The target is a VanZ-like domain-containing protein from Calditrichota bacterium.

Target sequence: MRLSDLWAILYAMLIIGLSSIPGKSLPDLGWFSHNKLIHIAEYTIFGLLVSRAMVFRVPARGQVFLFALLIAGTFGALDETYQALIPGRDSSYGDWVADIVGVASGSSLYLLWKFYRDQAPAG

The site is a largely helical, hydrophobic surface, with a few polar and positively charged side chains. The binder is a 69-residue minibinder that lays two helices across it.

Starting binder sequence: DLEEMINIVKDAIKVFEAALAIAEAAGTENGKELAKMIKADIKIHEKILKKLQKELKEEKAEKKGGHHN

The predicted pose of the binder on its target:
């Protein structure tokens, strides 16, 4: 198991841990009532980490992007289902759409960063 | 290569456009707020796409021009 796999797994556990916090325990800030931003941010980081783990497993960056969507998007669907069981937490179809947007953003940005990093002179 | 990255950015935009259609179809205030966030993401990725396409055009021009002495 590579270190990059460990970081992706640890972050997935963090997401589940944060999803387990009852709604009463969350900060009641007005702009935090727009939880779609939180889902995008969480899944941007997760999509980045999964993509980082996947670049060591597949030959093409396009395959990395596809697998990030499949793996992290499926995790997001399960996470949203899990949140529906937590008191004071709501899960909606829009939350999963936000998760997918985050994954696609995180994966594309990581692959772009890696592309330019790989162009750096070796010497 | 540049062509691979262009395709990935195009695919990301397609994902965002599909997500945008779903958010707008919801017809809710939350859907409208999500749509705004998606539109911003599309705008950023379209700028990246244009930059990559410019870089590809420059790469092709260098190869056609070849080396001078």
């Amino acid at each position: 198991m590579r270190l990059s796999d460990l970081w992706a797994i640890l972050y997935a556990m963090l997401i589940i841990g944060l999803s387990s916090i009852p709604g009463k325990s969350l900060p009641d800030l007005g702009w935090f009532s727009h939880n779609k931003l939180i889902h995008i941010a969480e899944y941007t980081i997760f999509g980045l980490l999964v993509s980082r783990a996947m670049v060591f497993r597949v030959p093409a960056r396009g395959q990395v992007f596809l697998f990030a969507l499949l793996i992290a998007g499926t995790f997001g669907a399960l996470d949203e289902t899990y949140q529906a069981l937590i008191p004071g937490r709501d899960s909606s179809y829009g939350d999963w759409v936000a998760d997918i947007v985050g994954v696609a953003s995180g994966s594309s940005l990581y692959l772009l960063w890696k592309f330019y990093r790989d162009q750096a002179p070796a010497g | 290569d540049l062509e691979e990255m262009i395709n990935i950015v195009k695919d990301a935009i397609k994902v965002f456009e599909a997500a945008l259609a779903i958010a707008e179809a919801a017809g809710t205030e939350n859907g409208k707020e999500l749509a705004k966030m998606i539109k911003a993401d599309i705008k950023i990725h379209e700028k990246i796409l244009k930059k990559l396409q410019k870089e590809l055009k420059e790469e092709k021009a260098e190869k056609k021009g070849g080396h001078h002495n």

The binder's first helix runs past target R61, F65, A104 and F115, while its second stretches from target K36 past V101 and S105 to Y116. Every structure and outcome described here is computed, and none is measured. Each variant is built on the best design so far, the current lead, and compared with it. Mutated positions always belong to the binder.

## Variant 1

What happens when the starting design takes D to G at position 1 and D to F at position 41?

Result: Predicted affinity increases, and this variant becomes the current lead. Binder D41 hydrogen-bonds to target S105, whereas F41 rests against target I40, V101 and S105. A nonpolar ring plausibly suits this greasy patch better than a charge that is costly to bury. Position 1 only grazes target R61 and F115 either way, though its contribution cannot be separated.

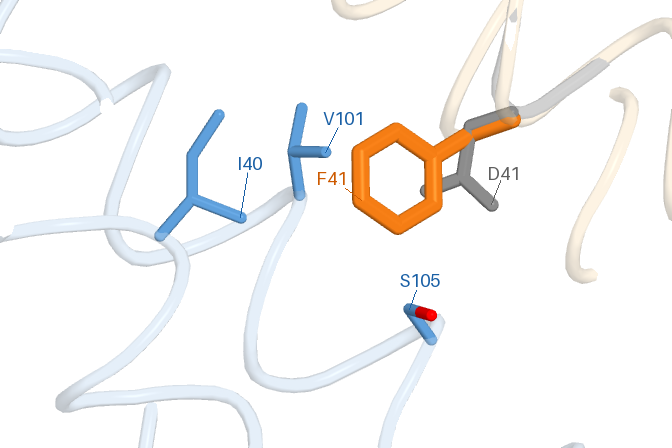
D to F at position 41 beside target I40, V101 and S105, with the old side chain gray, the new one orange and target residues blue, as in all close-ups. Each close-up shows one of several predicted models, with close polar atoms joined by dashes; the text counts only contacts that most of the models share.

## Variant 2

How does the lead respond to I to M at position 38 and F to Y at position 41?

Result: The pair is predicted to impair binding severely, and no reliable bound structure emerges. In the lead, binder I38 touches target V101, next to F41. A flexible methionine or an added hydroxyl could disturb this nonpolar cluster, but neither is tested alone.

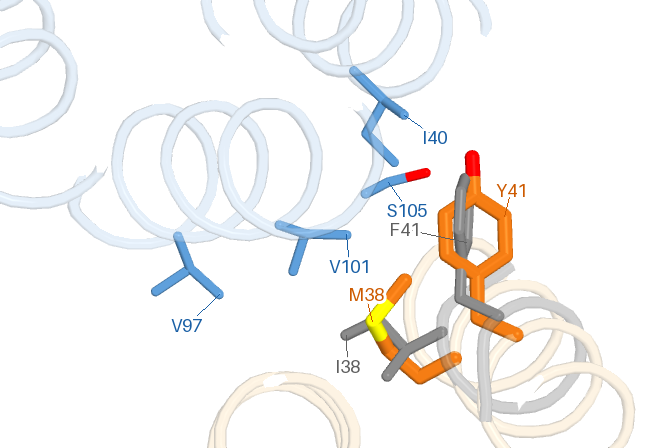
I to M at position 38 and F to Y at position 41, with target I40, V97, V101 and S105.

## Variant 3

What follows from G to R at position 1 and I to L at position 8?

Result: Predicted affinity decreases sharply. Binder R1 merely brushes target F115. L8 keeps target R61, F65 and L111 but exchanges G62 for S108. Binder M5 gains target R61 and loses L111, while binder M37 and L52 lose target K36 and L112. Leucine's different branching may shift how the helices sit.

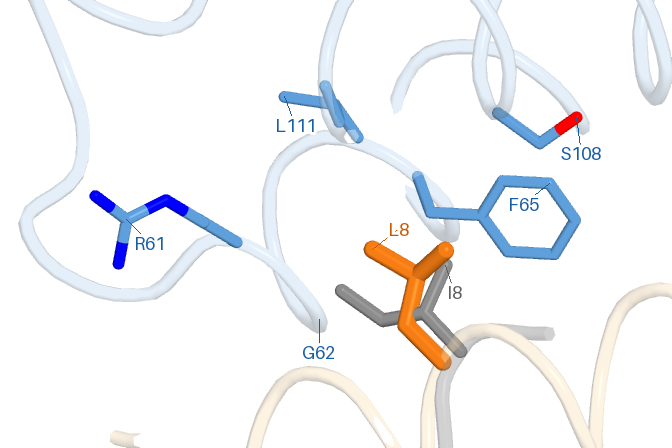
I to L at position 8, with target R61, G62, F65, S108 and L111.

## Variant 4

What is the effect of G to I at position 1 with L to V at position 34?

Result: Predicted affinity falls steeply, and the complex cannot be modelled with confidence. The lead's L34 reaches target K36, V97 and A98. Valine is shorter and branches closer to the backbone, so it may fit there poorly, although the mutation at the binder's tip could also matter.

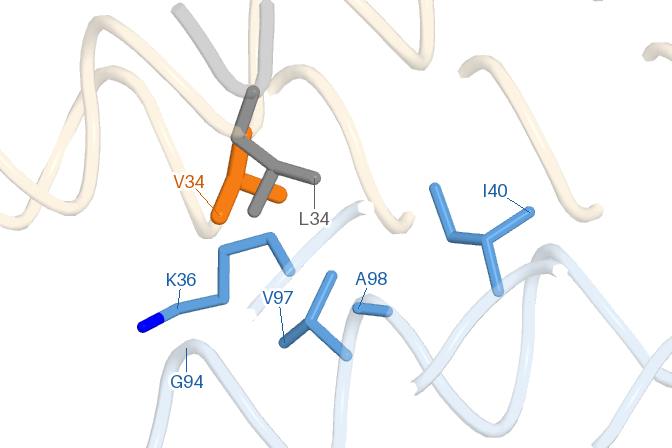
L to V at position 34, with target K36, I40, G94, V97 and A98.

## Variant 5

What do A to I at position 12 and M to G at position 37 do together?

Result: They are predicted to impair binding greatly, leaving the binder's placement uncertain. Binder A12 lies against target F65, where isoleucine may be crowded. Glycine removes the side chain that meets target K36, L37 and I40, and it also tends to destabilize helices.

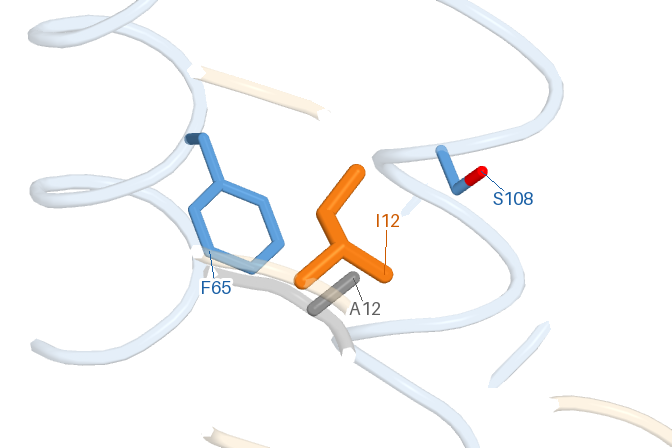
A to I at position 12, with target F65 and S108.

## Variant 6

How does the design fare with M to Y at position 5 and E to I at position 55?

Result: There is a large decrease in predicted affinity, with no dependable model of the complex. Binder M5 fits among target L111, L112 and F115, where a rigid ring may not adapt. Isoleucine cannot make the hydrogen bond that binder E55 forms with target Y116.

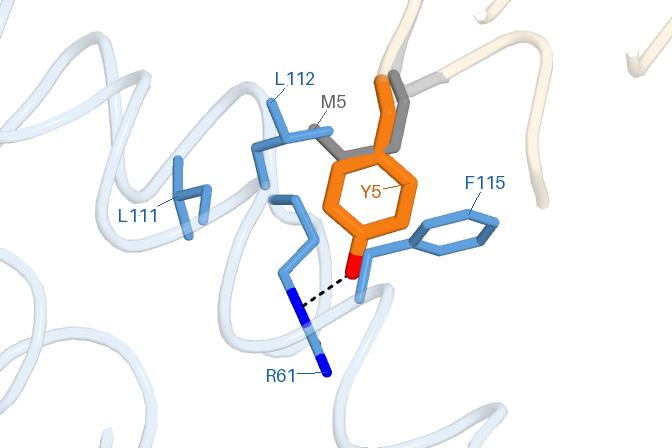
M to Y at position 5, with target R61, L111, L112 and F115.

## Variant 7

What comes of I to V at position 8 and N to D at position 30?

Result: The pair is predicted to improve binding, and both mutations join the current lead. Binder V8 keeps target R61 and F65, trading G62 and L111 for S108. Whereas N30 has no lasting contact, D30 touches target F32 and forms a salt bridge with K36. Binder E4 also gains target A60, and binder V15 gains F65. Charge pairing and a closer seating of the first helix may both contribute.

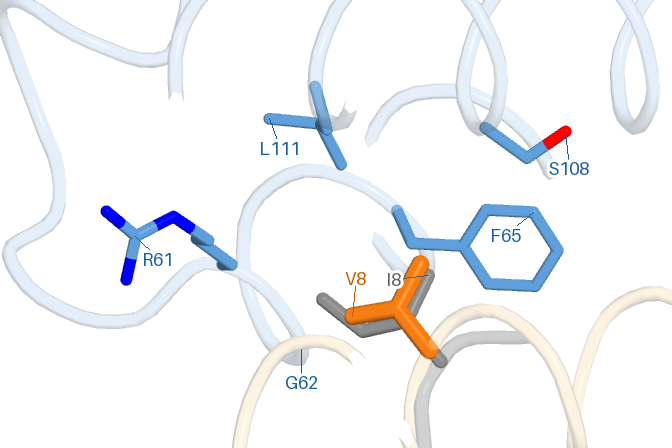
I to V at position 8, with target R61, G62, F65, S108 and L111.

## Variant 8

How does the new lead respond to M to Q at position 5 and I to A at position 38?

Result: Predicted affinity decreases. Binder Q5 retains target L112 and F115 but not L111, which binder V8 picks up. A38 no longer reaches target V101, and binder E4 loses its salt bridge to target R61. Both mutations remove hydrophobic surface, a likely cost here.

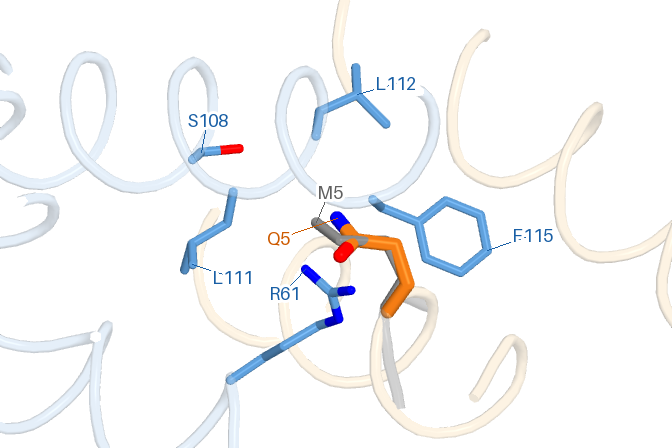
M to Q at position 5, with target R61, S108, L111, L112 and F115.

## Variant 9

What happens with L to N at position 2 and F to E at position 16?

Result: Binding is predicted to be strongly impaired. Binder N2 still meets target F115. F16 covers target V101, A104 and S105, whereas E16 offers only a hydrogen bond to S105. That bond probably cannot repay losing the ring and burying a charge. Among other shifts, binder L52 moves from target Y116 to F115.

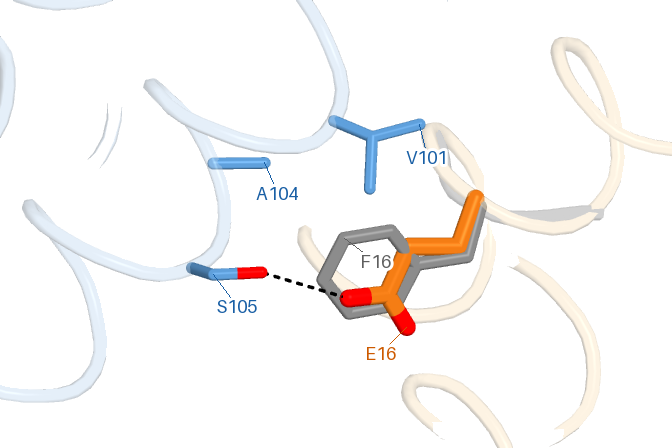
F to E at position 16, with target V101, A104 and S105.

## Variant 10

What is the effect of L to V at position 2 and L to I at position 34?

Result: Predicted affinity goes down. Binder V2 keeps target F115. I34 keeps target K36, V97 and A98 but loses G94, which L34 touches in the current lead, and binder L52 loses target Y116. Like valine, isoleucine branches near the backbone, hinting that shape matters at position 34.

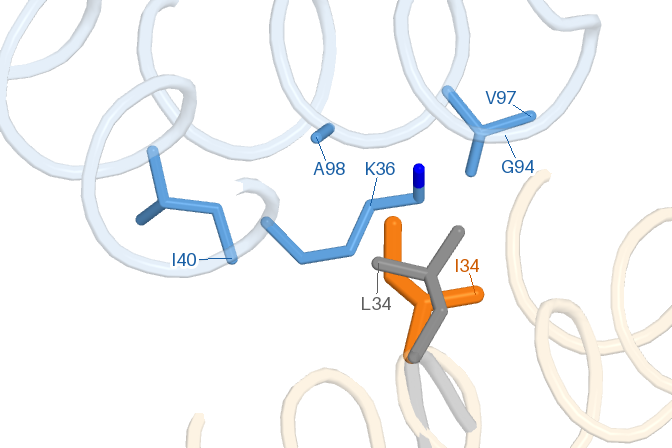
L to I at position 34, with target K36, I40, G94, V97 and A98.

## Variant 11

What follows from E to R at position 4 and F to R at position 41?

Result: These mutations are predicted to impair binding. Binder E4 touches target A60 and holds R61 through a salt bridge and a hydrogen bond to its backbone. R4 keeps none of this, as might be expected of like charges. Binder R41 only skims target I40, V101 and S105, where phenylalanine sits snugly.

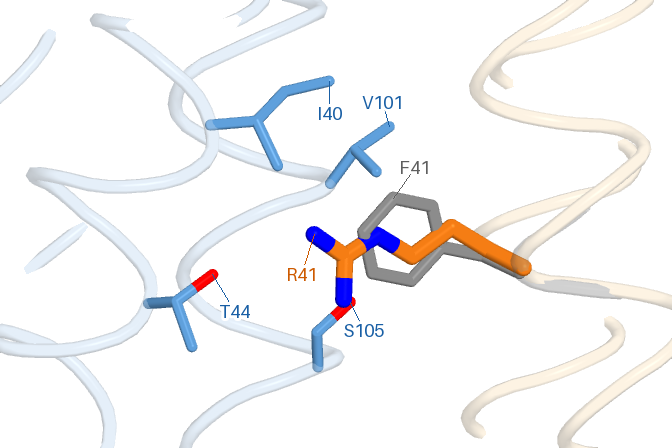
F to R at position 41, with target I40, T44, V101 and S105.

## Variant 12

What if F to R at position 41 comes with D to L at position 30?

Result: Predicted affinity drops markedly. Binder R41 again makes only faint contact, and L30 hardly reaches target F32 and K36, giving up the salt bridge. The loss exceeds that of variant 11, suggesting that, alongside R41, this change at position 30 costs more than the charge reversal at position 4.

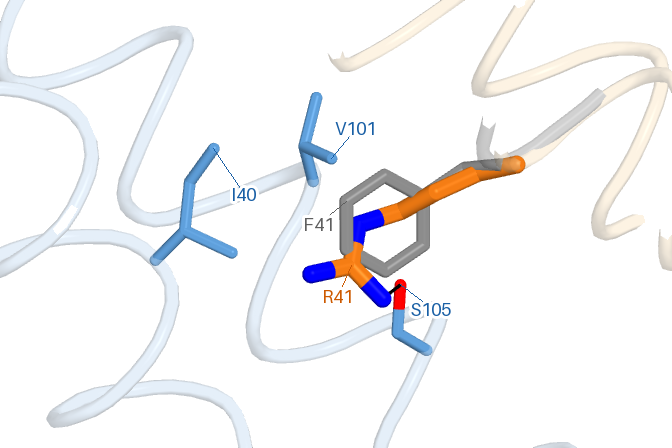
F to R at position 41, with target I40, V101 and S105.

## Variant 13

How does the lead fare with D to G at position 30 and E to R at position 33?

Result: A decrease in affinity is predicted. Binder G30 abandons target F32 and K36, while R33 exchanges glutamate's contact with target S33 for a glancing one with H34. Removing two acidic side chains near target K36 plausibly weakens the electrostatic match.

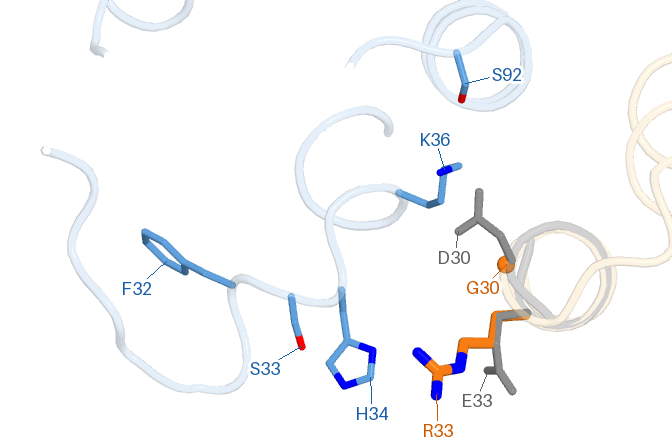
D to G at position 30 and E to R at position 33, with target F32, S33, H34 and K36.

## Variant 14

What do M to K at position 5 and E to D at position 33 bring?

Result: Predicted affinity decreases substantially. Binder K5 keeps target L112 and F115 and hydrogen-bonds to Q119, but loses L111. The shorter D33 lets go of target S33. The first helix also rearranges its contacts, gaining some while binder L2, E4 and V8 lose target F115, A60 and F65, respectively. A charge may be unwelcome in methionine's nonpolar niche.

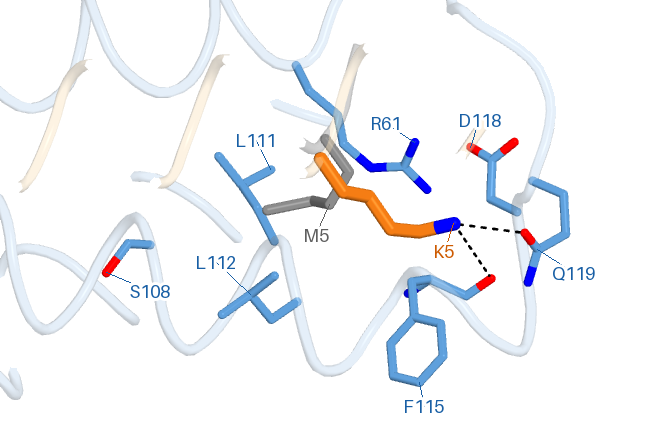
M to K at position 5, with target L111, L112, F115 and Q119.

## Variant 15

What happens with V to W at position 8 and D to Y at position 11?

Result: The pair is predicted to impair binding heavily, and no trustworthy bound arrangement is found. Binder V8 and D11 both lie against target F65, with V8 also bounded by R61 and S108. Two large rings may simply not fit.

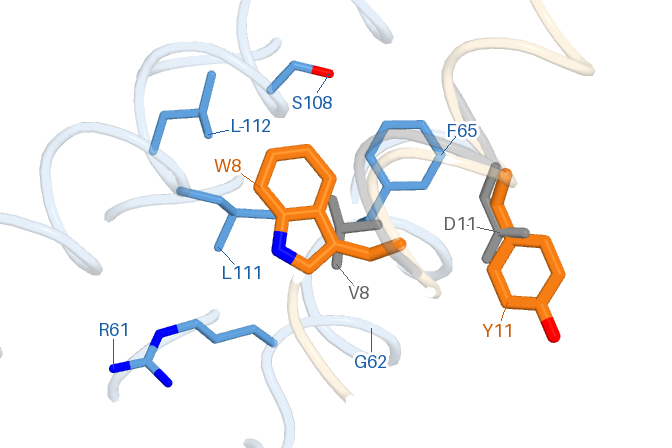
V to W at position 8 and D to Y at position 11, with target R61, F65 and S108.

## Variant 16

What comes of D to A at position 11 and A to E at position 12?

Result: Predicted affinity declines. Binder A11 nearly loses target F65, while E12 keeps it and adds a hydrogen bond to S108. Binder E4, V8 and V15 lose target A60, F65 and A104, respectively, so the longer glutamate may be nudging the helix out of place.

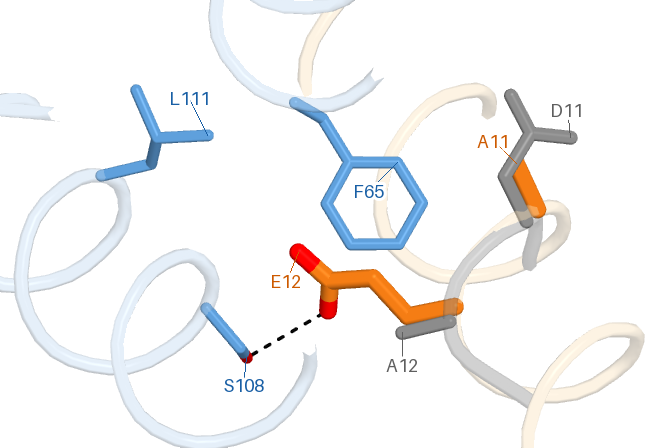
D to A at position 11 and A to E at position 12, with target F65, S108 and L111.

## Variant 17

What is the effect of A to G at position 12 with F to Y at position 41?

Result: Affinity is predicted to decrease greatly. Binder G12 scarcely meets target F65, and Y41 keeps target V101 and S105 but loses I40. Contacts with target A104, K36 and L112 also drop away elsewhere. Both tyrosine variants fare badly, consistent with a poorly tolerated hydroxyl, though each carries a second mutation.

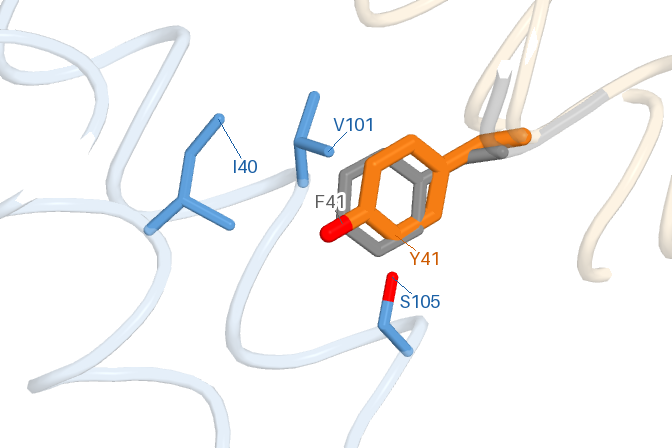
F to Y at position 41, with target I40, V101 and S105.

## Variant 18

How does the lead respond to L to A at position 2 and I to W at position 48?

Result: Predicted affinity is essentially unchanged, so the current lead stays. Binder A2 has little contact left with target F115. W48 keeps target L112 and adds Y116, while binder L52 shifts from L112 to F115. Either both positions are tolerant or a gain offsets a loss.

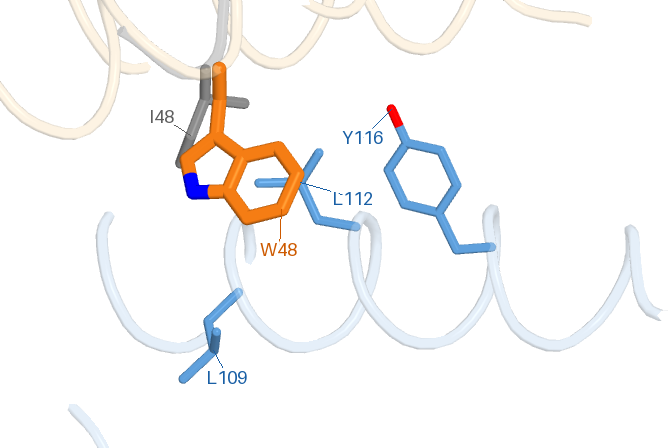
I to W at position 48, with target L109, L112 and Y116.

## Variant 19

What follows from V to W at position 15 and L to I at position 34?

Result: They are predicted to impair binding considerably. Binder W15 keeps target F65 but trades A104 for L69 and I100. I34 keeps target K36 and A98 and gains I40, but loses G94 and V97. Binder E33 gains a hydrogen bond to target H34. The loss exceeds that of variant 10, which also carries I34, so the bulky tryptophan may add to the cost.

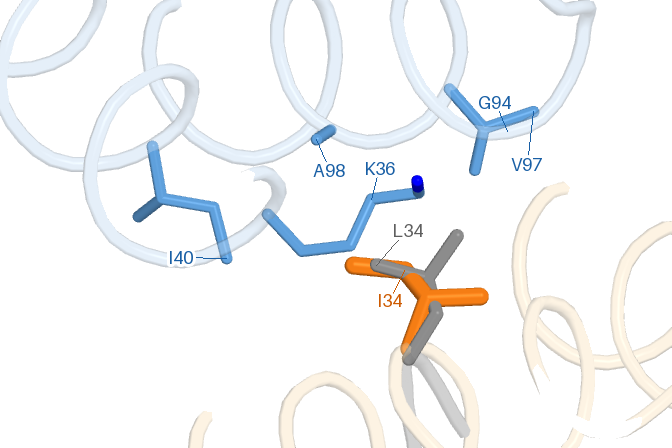
L to I at position 34, with target K36, I40, G94, V97 and A98.

## The final design

The best design overall is variant 7, which carries D to G at position 1, I to V at position 8, N to D at position 30 and D to F at position 41. Its predicted affinity is far higher than that of the starting design, and its interface is modelled with confidence.

Final binder sequence: GLEEMINVVKDAIKVFEAALAIAEAAGTEDGKELAKMIKAFIKIHEKILKKLQKELKEEKAEKKGGHHN

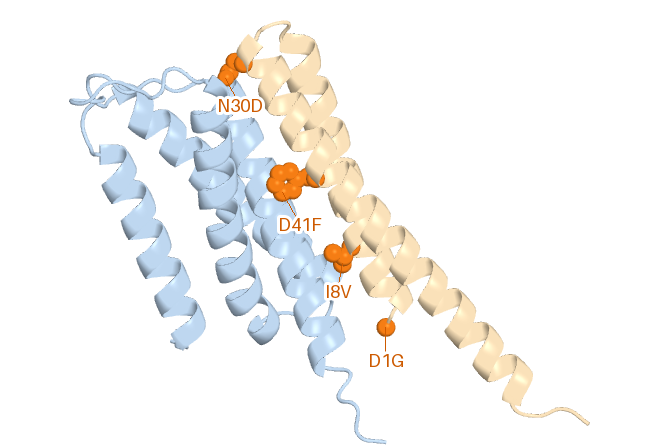
The whole final complex, with the target pale blue, the binder pale orange and the side chains that differ from the start as orange spheres.

## What this target wants

Because the mutations come in pairs, preferences at single positions remain inferences. The predictions favor a hydrophobic center, with binder F16, I38 and F41 gathered around target V101. Binder L34 and M37 extend this toward target V97 and I40, and M5 covers target L111, L112 and F115. Along target F65, they favor compact side chains: valine at binder positions 8 and 15, and alanine at 12.

At the edges, they favor acidic residues, with binder E4 facing target R61, D30 facing K36, and E55 hydrogen-bonding to Y116. Binder position 48 appears to have room for a larger hydrophobic residue.

The predictions argue against charges at binder positions 5, 16 and 41, tyrosine at 41, valine or isoleucine at 34, large rings at 5, 8, 11 and 15, and glycine within the contacting helices. A new hydrogen bond does not appear to make up for lost hydrophobic fit.